# Minibinder variants against the LexA repressor

The target was the bacterial repressor LexA.

Target sequence: MNEQDKWDKNSSKTIDIPLLGVVACGVPMLAEENILERIPIDTNIAKPPYKYFLLRAKGTSMNKKDIEEGDLLLVRVQSTANNGDIVVALVNDEATVKEYRKVGNIVVLKPHSTDPDNKRIILTENLVIQGIVVLVIPRV

Starting binder sequence: NIFAELVRTARALKARLQAMIQEFWDYMRNPSGDPMSFRAYKRLLSKFLRIRRIYRRLKRILRRMRRAR

The predicted pose of the binder on its target:
């Protein structure tokens, strides 16, 4: 488990993915240091040429979709989303994690939360999608 | 004693969830080079989430039982 495991982990099948600050589900993102550490992830999961980052979920905005505070989110960097995707988006320079829905020219960022203070966000413009959540590593 | 039995159950569920966390990291880092399929990951996640719901519900029950005392 010791030296042999280290050798296996140094194989060429991983890429280092930056872990950014805590994701504030339904509340403003913190102005913290952007990169807390780098985590090796298998390239069958974090597939080149796509770019990825990791975030820890904060708050309860998506807990009805089984994303709880402290869960680790693998986010694929992209500026677009499909209906039903869970996005990391900037609204008024604040990051949020919500379900993306577009009907005509109207975008609704939907929370899925047990907390009634987590409200939907309705936009016609000025949405900056940072990426979509492609995988969750849960926490106890 | 019902309270003591529930505490033991919560501890067992927590230990099971903690062990499953290592399986998720083995999937993500793939130290052996033989990857678990995405389908197996989804099955593991579904199982983890069911157990976590039970565990968190049990923790809420235990908290309420303490306050009633």
């Amino acid at each position: 488990m010791n030296e042999q495991d280290k050798w296996d982990k140094n194989s060429s099948k991983t890429i280092d993915i930056p872990l950014l600050g805590v994701v504030a589900c339904g509340v403003p993102m913190l102005a913290e240091e952007n990169i807390l550490e780098r985590i090796p992830i298998d390239t069958n999961i974090a597939k080149p040429p796509y770019k990825y980052f990791l975030l820890r979920a904060k708050g309860t905005s998506m807990n009805k979709k089984d994303i709880e505070e402290g869960d680790l989110l693998l986010v694929r960097v992209q500026s677009t989303a499909n209906n039903g995707d869970i996005v990391v988006a900037l609204v008024n320079d604040e990051a949020t994690v919500k379900e993306y829905r577009k009907v005509g020219n109207i975008v609704v960022l939907k929370p899925h939360s047990t907390d009634p203070d987590n409200k939907r966000i309705i936009l016609t413009e000025n949405l900056v999608i940072q990426g979509i959540v492609v995988l969750v590593i849960p926490r106890v | 004693n019902i309270f003591a039995e529930l505490v033991r159950t919560a501890r067992a569920l927590k230990a099971r969830l903690q062990a499953m966390i290592q399986e998720f990291w083995d999937y993500m880092r793939n130290p052996s080079g033989d990857p678990m399929s995405f389908r197996a990951y989804k099955r593991l996640l579904s199982k983890f989430l069911r157990i976590r719901r039970i565990y968190r519900r049990l923790k809420r029950i235990l908290r309420r039982m303490r306050r009633a005392r």

All structures and binding outcomes described here were computed, not measured.

1. I21L/M28L changed two residues in the binder's first helix. Ile21 had only grazed target residues 138–140, while Met28 lay against target Ile41, Ile45, Leu135 and Ile137 and shared a backbone hydrogen bond with target Asp42. In terms of predicted binding, the variant was an improvement and became the parent sequence, the basis for further edits. Leu21 reached target Val140, and Leu28 kept all of methionine's partners except Ile41. Leucine favors helices and may have suited both hydrophobic sites.

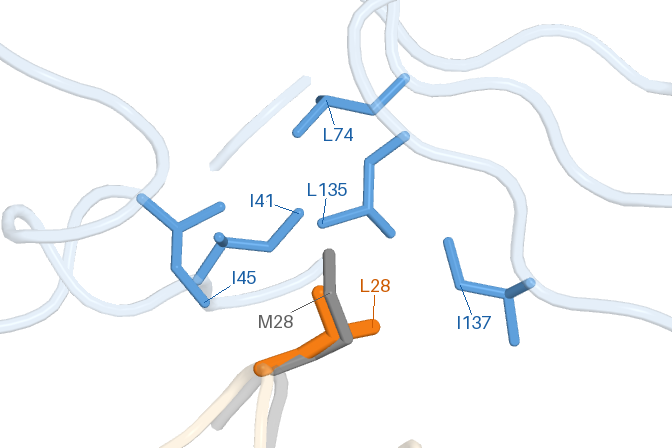
M28L beside target Ile41, Ile45, Leu135 and Ile137, with the old side chain gray, the new one orange and target residues blue. The close-ups each come from a single predicted structure, whose polar contacts are dashed; the description keeps to bonds found in a majority of the models.

2. L28V/R29D/P31S/Y55I altered Leu28 on the target's hydrophobic patch, Arg29 skimming target Pro40 and Asp42, the free loop residue Pro31, and Tyr55, which rested on target Val140 from the second helix. The predicted outcome was a severely destabilized complex, and the edits were dropped. No reliable binding pose emerged. Valine may have been too short for the patch, and Asp29 may have repelled target Asp42.

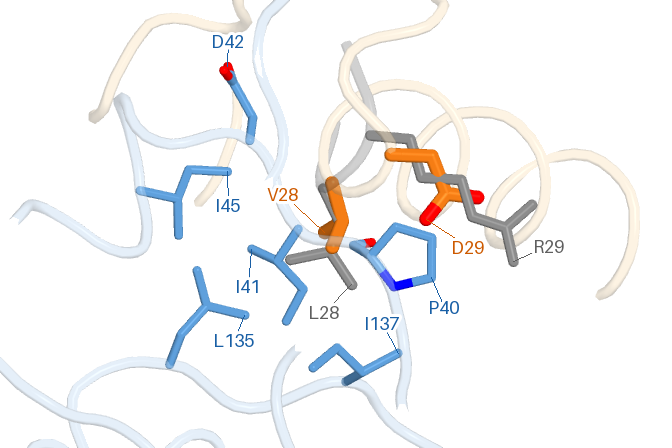
L28V and R29D near target Pro40, Asp42 and Ile137, with the variant superimposed on the parent's pose.

3. P31A/F38V/L62I involved Pro31 and Leu62, neither in steady contact with the target, and Phe38, which brushed target Val134. Under this variant, interaction with the target was predicted to be essentially unaffected, and the parent sequence stayed. The Ala31 backbone hydrogen-bonded to target Asp42, but binder Leu21, Leu28 and Asn30 each lost a contact, perhaps offsetting that gain.

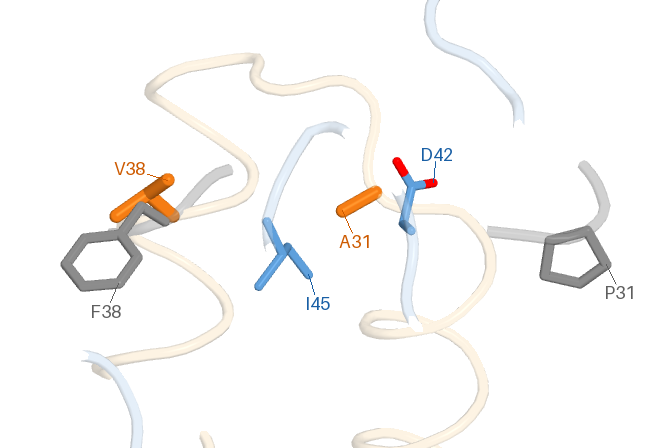
P31A and F38V with target Asp42 and Ile45, the old binder superimposed on the new pose.

4. R52Y/R56K replaced two second-helix arginines. Arg52 had formed a salt bridge with target Asp71, lain against target Glu68 and hydrogen-bonded to the backbone of target Arg139. Arg56 had bonded to the backbone of target Arg139 and Val140. The pair amounted to a major downgrade to predicted binding and was discarded. The complex could not be modelled with confidence. Tyrosine lacks the charge for a salt bridge, and lysine offers fewer hydrogen bonds than arginine, so either could have undermined this polar site.

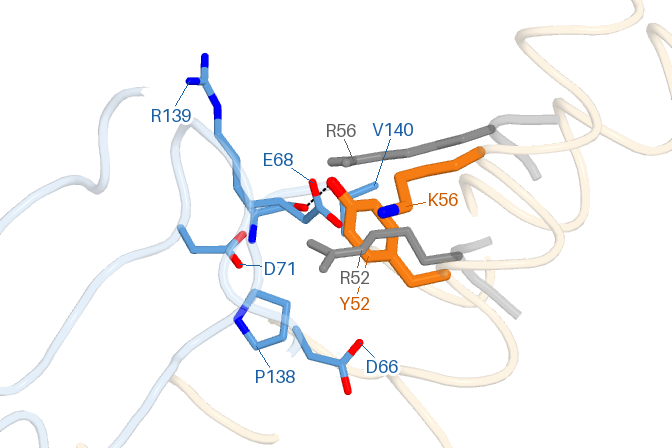
R52Y and R56K near target Glu68, Asp71, Arg139 and Val140.

5. L28W/N30T/Y55Q changed Leu28 on target Ile45, Leu135 and Ile137, loop residue Asn30, which hydrogen-bonded to target Ser12 and Asp42, and Tyr55 on target Val140. For predicted binding, this was a long step backward from the parent sequence, which was retained. The binder found no dependable placement. Tryptophan may have overfilled the space at 28, though threonine could also have disturbed the loop's hydrogen bonds.

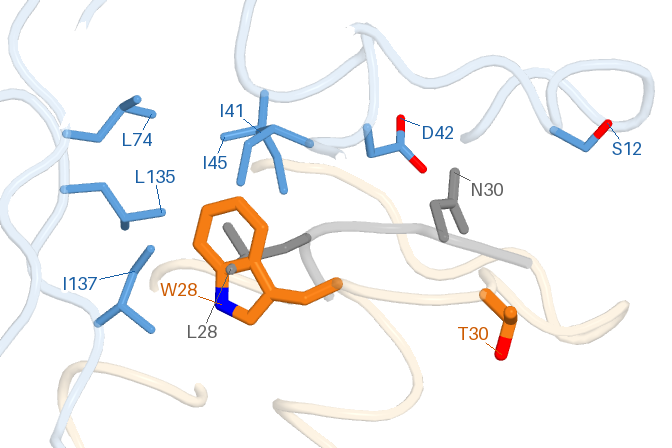
L28W and N30T among target Ser12, Asp42, Ile45, Leu135 and Ile137.

6. F24W/L45F/R52K/R56M enlarged binder Phe24 and Leu45, both against target Pro138, and replaced the arginines that bonded to target Asp71, Arg139 and Val140. The computed result was a sharp destabilization of the complex, so none of the edits was kept. The pose was too uncertain to interpret. Crowding at the proline and loss of the arginines' hydrogen bonds were both plausible causes.

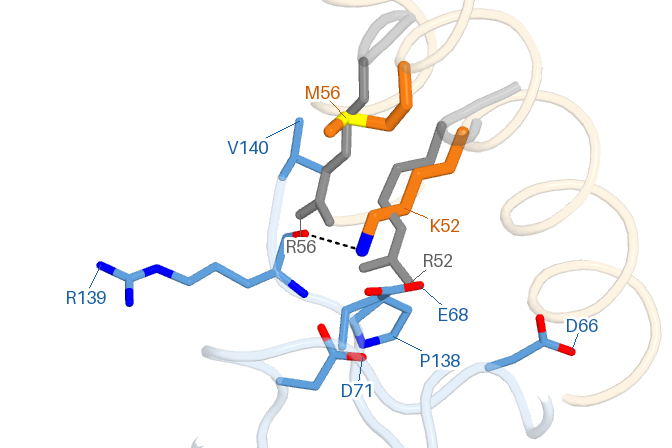
R52K and R56M near target Glu68, Asp71, Arg139 and Val140.

7. F24Y/R29Q/Y41I altered Phe24 on target Pro138, Arg29 at the interface's edge, and Tyr41, which lay on target Leu135 and hydrogen-bonded to the backbone of target Val136. Interaction with the target was predicted to be favoured, and this variant became the parent sequence. Tyr24 took over the bond to Val136 and contacted target Ile137 and Pro138. Gln29 bonded to the backbone of target Pro40, while Ile41 settled on target Ile45. The gain may have come from adding one hydrogen bond while preserving the other.

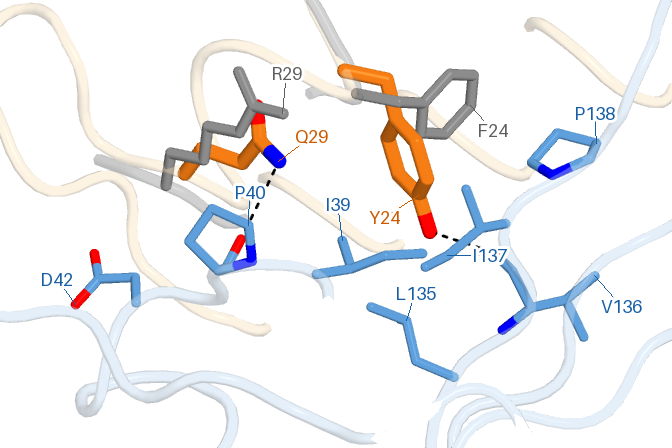
F24Y and R29Q with target Pro40, Val136, Ile137 and Pro138.

8. Y27I/S32R/L49N changed Tyr27, which just reached target Asp42 and Ile45, the non-contacting loop residue Ser32, and Leu49, which leaned on target Asp66. The set counted as an upgrade to predicted binding and was carried forward. Ile27 and Arg32 made little or no contact, while Asn49 stayed against Asp66, where a polar amide probably suited the charge better than leucine. Elsewhere, binder Leu28 regained target Leu135, and binder Asn30 and Met36 gained contacts with target Asp42.

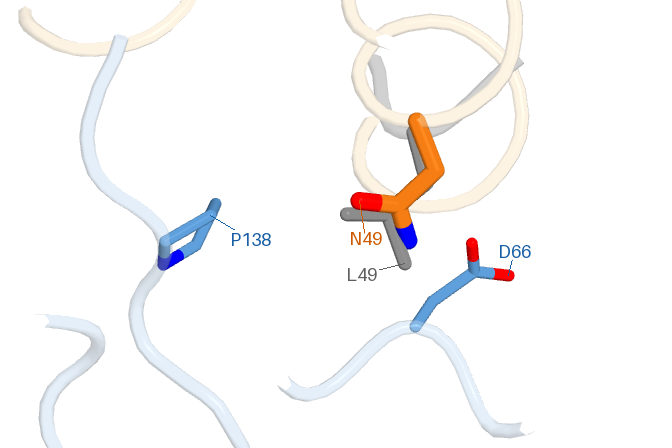
L49N with target Asp66 and Pro138.

9. L17I/Y24F/F48L/R56M edited Leu17 on target Val140, Tyr24 with its bond to target Val136, Phe48 across target residues 138–140, and Arg56, now in a salt bridge with target Glu68. In terms of predicted binding, the variant fell far behind the parent sequence and was set aside. Ile17 still touched Val140, but Leu48 reached only Pro138, and Met56 could not form the salt bridge. Phe24 lacked the hydroxyl for Val136, and Ile41 could not supply one. These losses probably added up.

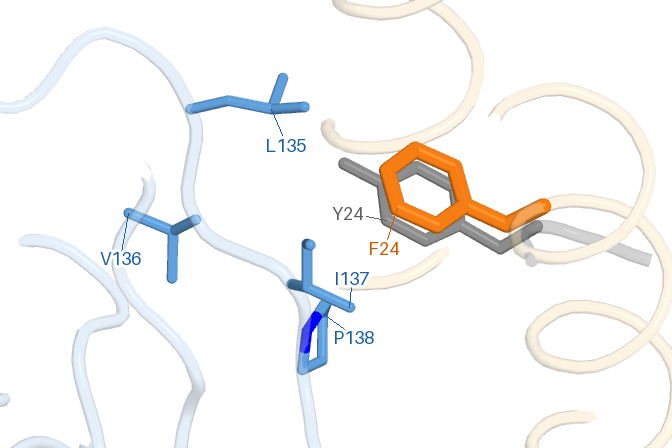
Y24F beside target Leu135, Val136, Ile137 and Pro138.

10. L17E/Y24W/F38Y replaced Leu17 on target Val140, Tyr24 along target residues 136–138, and Phe38, which grazed target Asn44 and Ile45. The edits greatly destabilized the modelled complex and were not adopted. No credible pose was obtained. Glutamate put a charge at a hydrophobic contact, and tryptophan removed the hydroxyl that bonded to target Val136, so either might have been responsible.

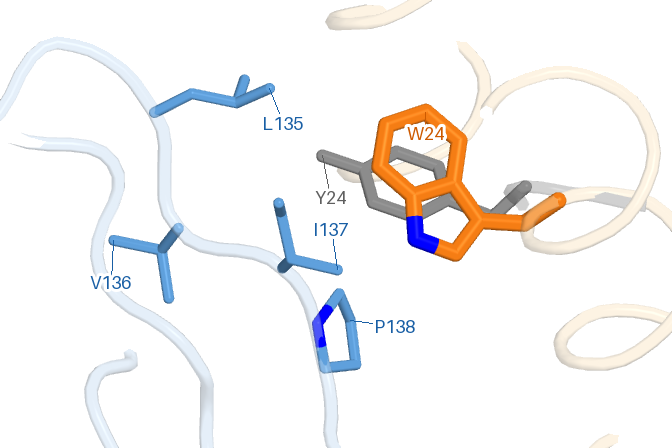
Y24W beside target Leu135, Val136, Ile137 and Pro138.

11. P35A/L45I/R52A changed the free loop residue Pro35, Leu45 on target Pro138, and Arg52, which linked target Asp71 with the backbones of target Asp66 and Arg139. Under this variant, interaction was predicted to be strongly disfavoured, and the parent sequence stood. The binder's position was unresolved. Alanine could make none of the arginine's side-chain bonds, a likely cause, although the other edits may have contributed.

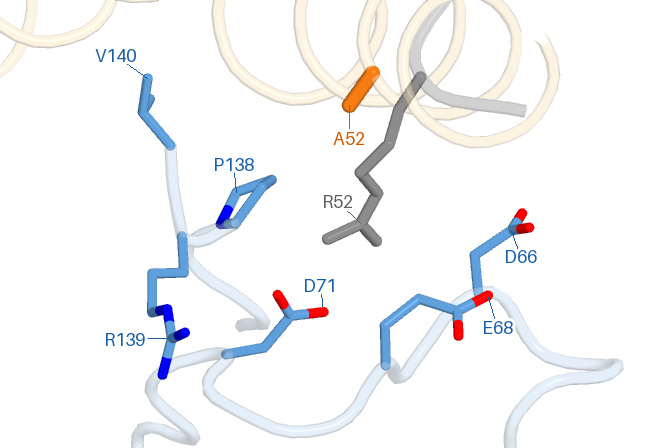
R52A with target Asp66, Glu68, Asp71 and Arg139.

12. Y24L/S37P/I41Y/K42Q altered Tyr24, the hydrogen-bond donor to target Val136, and three second-helix residues. Of these, Ile41 now only skimmed target Ile45 and Leu135, and Ser37 and Lys42 had no steady contact. The combination was an upgrade to predicted binding and became the parent sequence. Tyr41 resumed the bond to Val136 and lay on Leu135, while Leu24 kept target Pro138 covered. Pro37 met target Asn44 and Ile45, binder Phe38 reached Leu135, and Gln42 stayed peripheral. The second helix's broader contact may explain the gain.

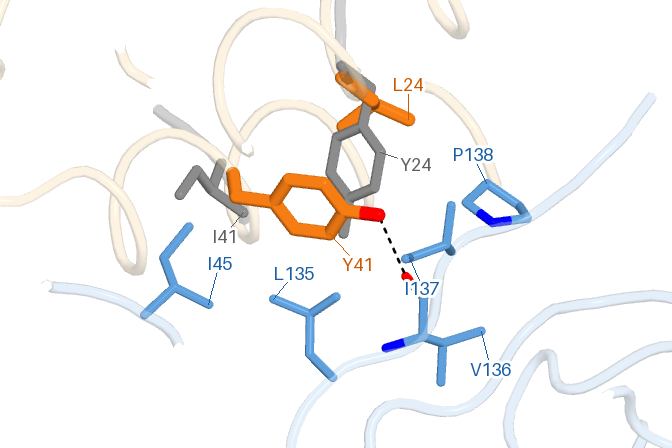
Y24L and I41Y with target Ile45, Leu135, Val136 and Pro138.

13. L24N/R32I/R52N replaced Leu24 on target Pro138, Arg32, which brushed target Lys9, and Arg52 with its salt bridge to target Asp71. Predicted binding was a large step backward, and the edits were rejected. No trustworthy arrangement of the complex appeared. Asparagine was probably too short at 52, where it also removed the charge, and it may have been too polar at 24.

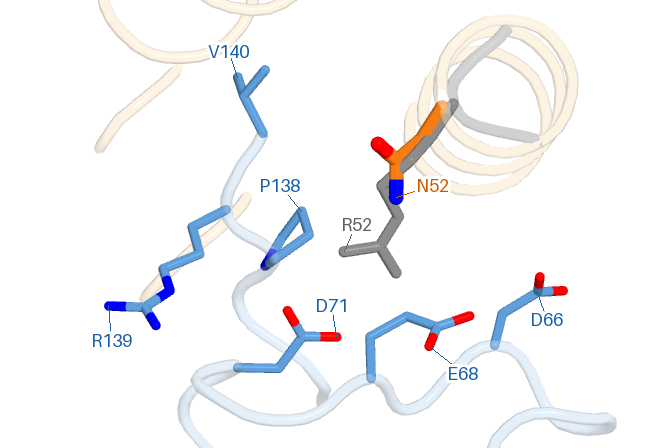
R52N near target Asp66, Asp71 and Arg139, with the variant superimposed on the parent's pose.

14. L28S/P37E/R56K changed Leu28 on target Leu135 and Ile137, Pro37 on target Asn44 and Ile45, and Arg56, paired with target Glu68. The predicted outcome was a much less stable complex, leaving the parent sequence in place. The modelled pose was unreliable. Lysine preserved the charge at 56, but serine and glutamate put polar groups at two hydrophobic contacts, which may have mattered more.

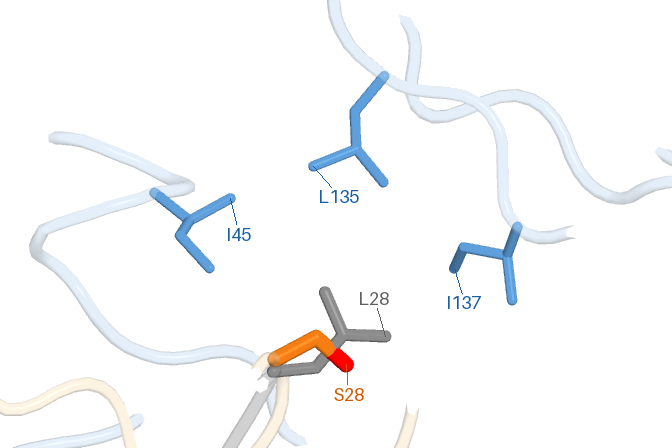
L28S near target Ile45, Leu135 and Ile137, with the variant superimposed on the parent's pose.

15. K14Y/L21V edited two first-helix residues, Lys14, which hardly reached target Val140, and Leu21, which rested on target Pro138. Interaction with the target was predicted to be heavily disfavoured, and neither edit was kept. The binder had no well-defined pose. Valine is shorter and less helix-friendly than leucine, but such modest contacts did not readily explain so large a loss.

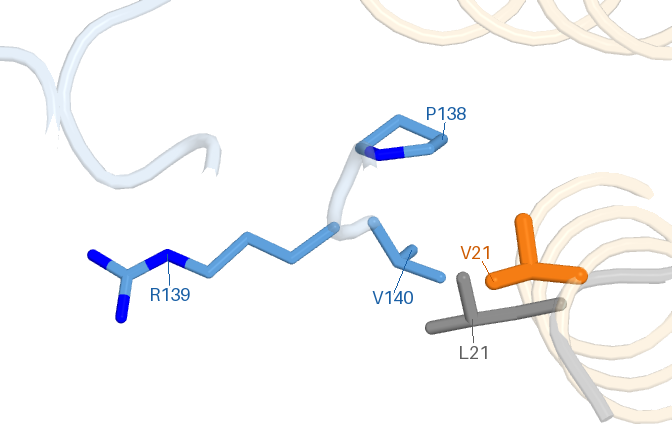
L21V near target Pro138, Arg139 and Val140, with the variant superimposed on the parent's pose.

16. I27L/F48I changed Ile27, in marginal contact with target Ile45, and Phe48, which spanned target Pro138 and Val140. This was a steep downgrade to predicted binding, and the parent sequence remained. No convincing pose was found. F48I was the likelier cause, since a smaller aliphatic side chain might not bridge both residues, as Leu48 had failed to do in variant 9.

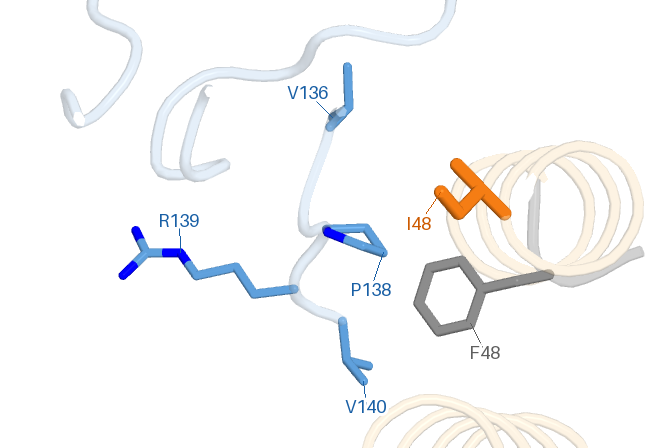
F48I near target Pro138 and Val140, with the variant superimposed on the parent's pose.

17. R32L/Y41F/Q42M replaced Arg32, grazing target Lys9, Gln42, grazing target Val134 and Leu135, and Tyr41, which bonded to the backbone of target Val136. In terms of predicted binding, the variant was far poorer than the parent sequence and was dropped. Phe41 still lay on Leu135 but lost the bond, and Leu32 and Met42 made no steady contact. Binder Leu24, Leu28 and Gln29 also lost contacts. As in variant 9, neither position 24 nor 41 offered a hydroxyl, which probably contributed.

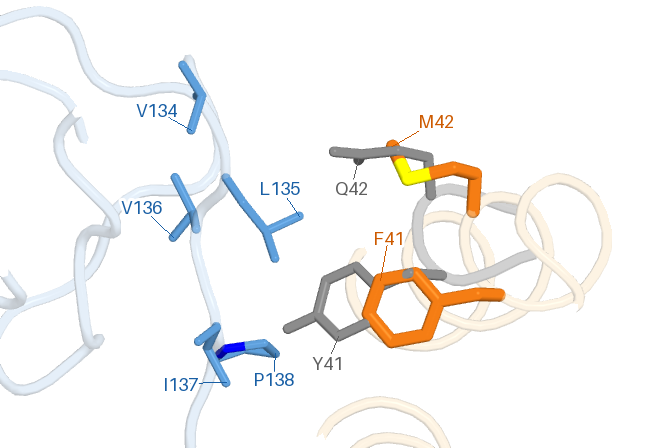
Y41F and Q42M beside target Val134, Leu135 and Val136.

18. L24I/G33Q/P35W/P37Y altered Leu24 on target Pro138, loop residues Gly33 and Pro35, which had little or no target contact, and Pro37 on target Asn44 and Ile45. The edits were predicted to destabilize the complex and were not carried forward. Ile24 held on to Pro138 and Gln33 brushed target Asn10 and Asn44, but Trp35 and Tyr37 found no steady partner. Binder Asn30 lost target Asp42, and binder Leu28 lost target Leu135. Removing a glycine and two prolines may have reshaped the turn between the helices.

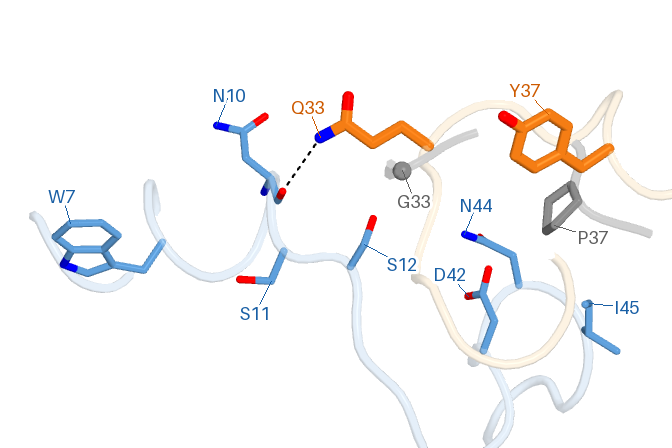
G33Q and P37Y with target Asn10, Ser12, Asn44 and Ile45.

The best design was variant 12, which accumulated the edits of variants 1, 7, 8 and 12. It was predicted to bind far better than the starting binder, with a confidently modelled interface.

Final binder sequence: NIFAELVRTARALKARLQAMLQELWDILQNPRGDPMPFRAYQRLLSKFNRIRRIYRRLKRILRRMRRAR

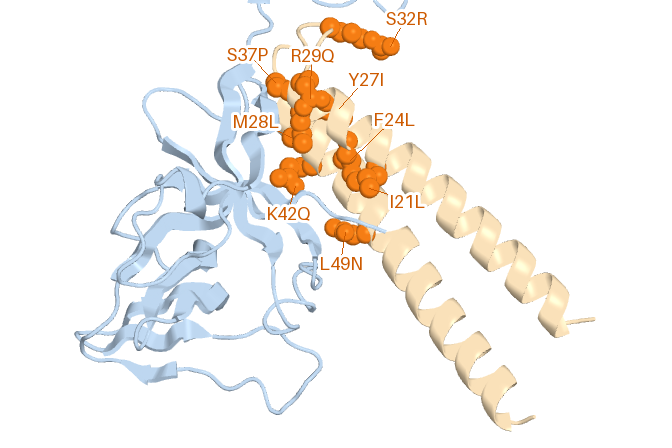
The final complex, with the target pale blue, the binder pale orange and side chains that differ from the start as orange spheres.

Every variant combined edits, so preferences at single positions remained inferences. The predictions favored hydrophobic cover along target residues 135–140: binder Leu28 on Leu135 and Ile137, Leu21, Leu24 and Leu45 on Pro138, Leu17 on Val140, and aromatic Phe48 spanning Pro138 and Val140. Binder Trp25, never edited, lay on target Ile39, Leu72 and Ile137. A tyrosine at binder position 24 or 41, bonding to the backbone of target Val136, featured in every parent sequence.

At the target's acidic patch, the predictions favored binder Arg52 against Asp71 and Arg56 against Glu68, with Asn49 and Arg53 beside Asp66. Around the turn, they favored binder Gln29 bonding to target Pro40, Asn30 to target Ser12 and Asp42, and Pro37 resting on target Asn44 and Ile45.

The predictions argued against replacing Arg52 or Arg56, even with lysine, shrinking Phe48, substituting valine, serine or tryptophan for Leu28, putting tryptophan at 24, or leaving target Val136 without a tyrosine partner.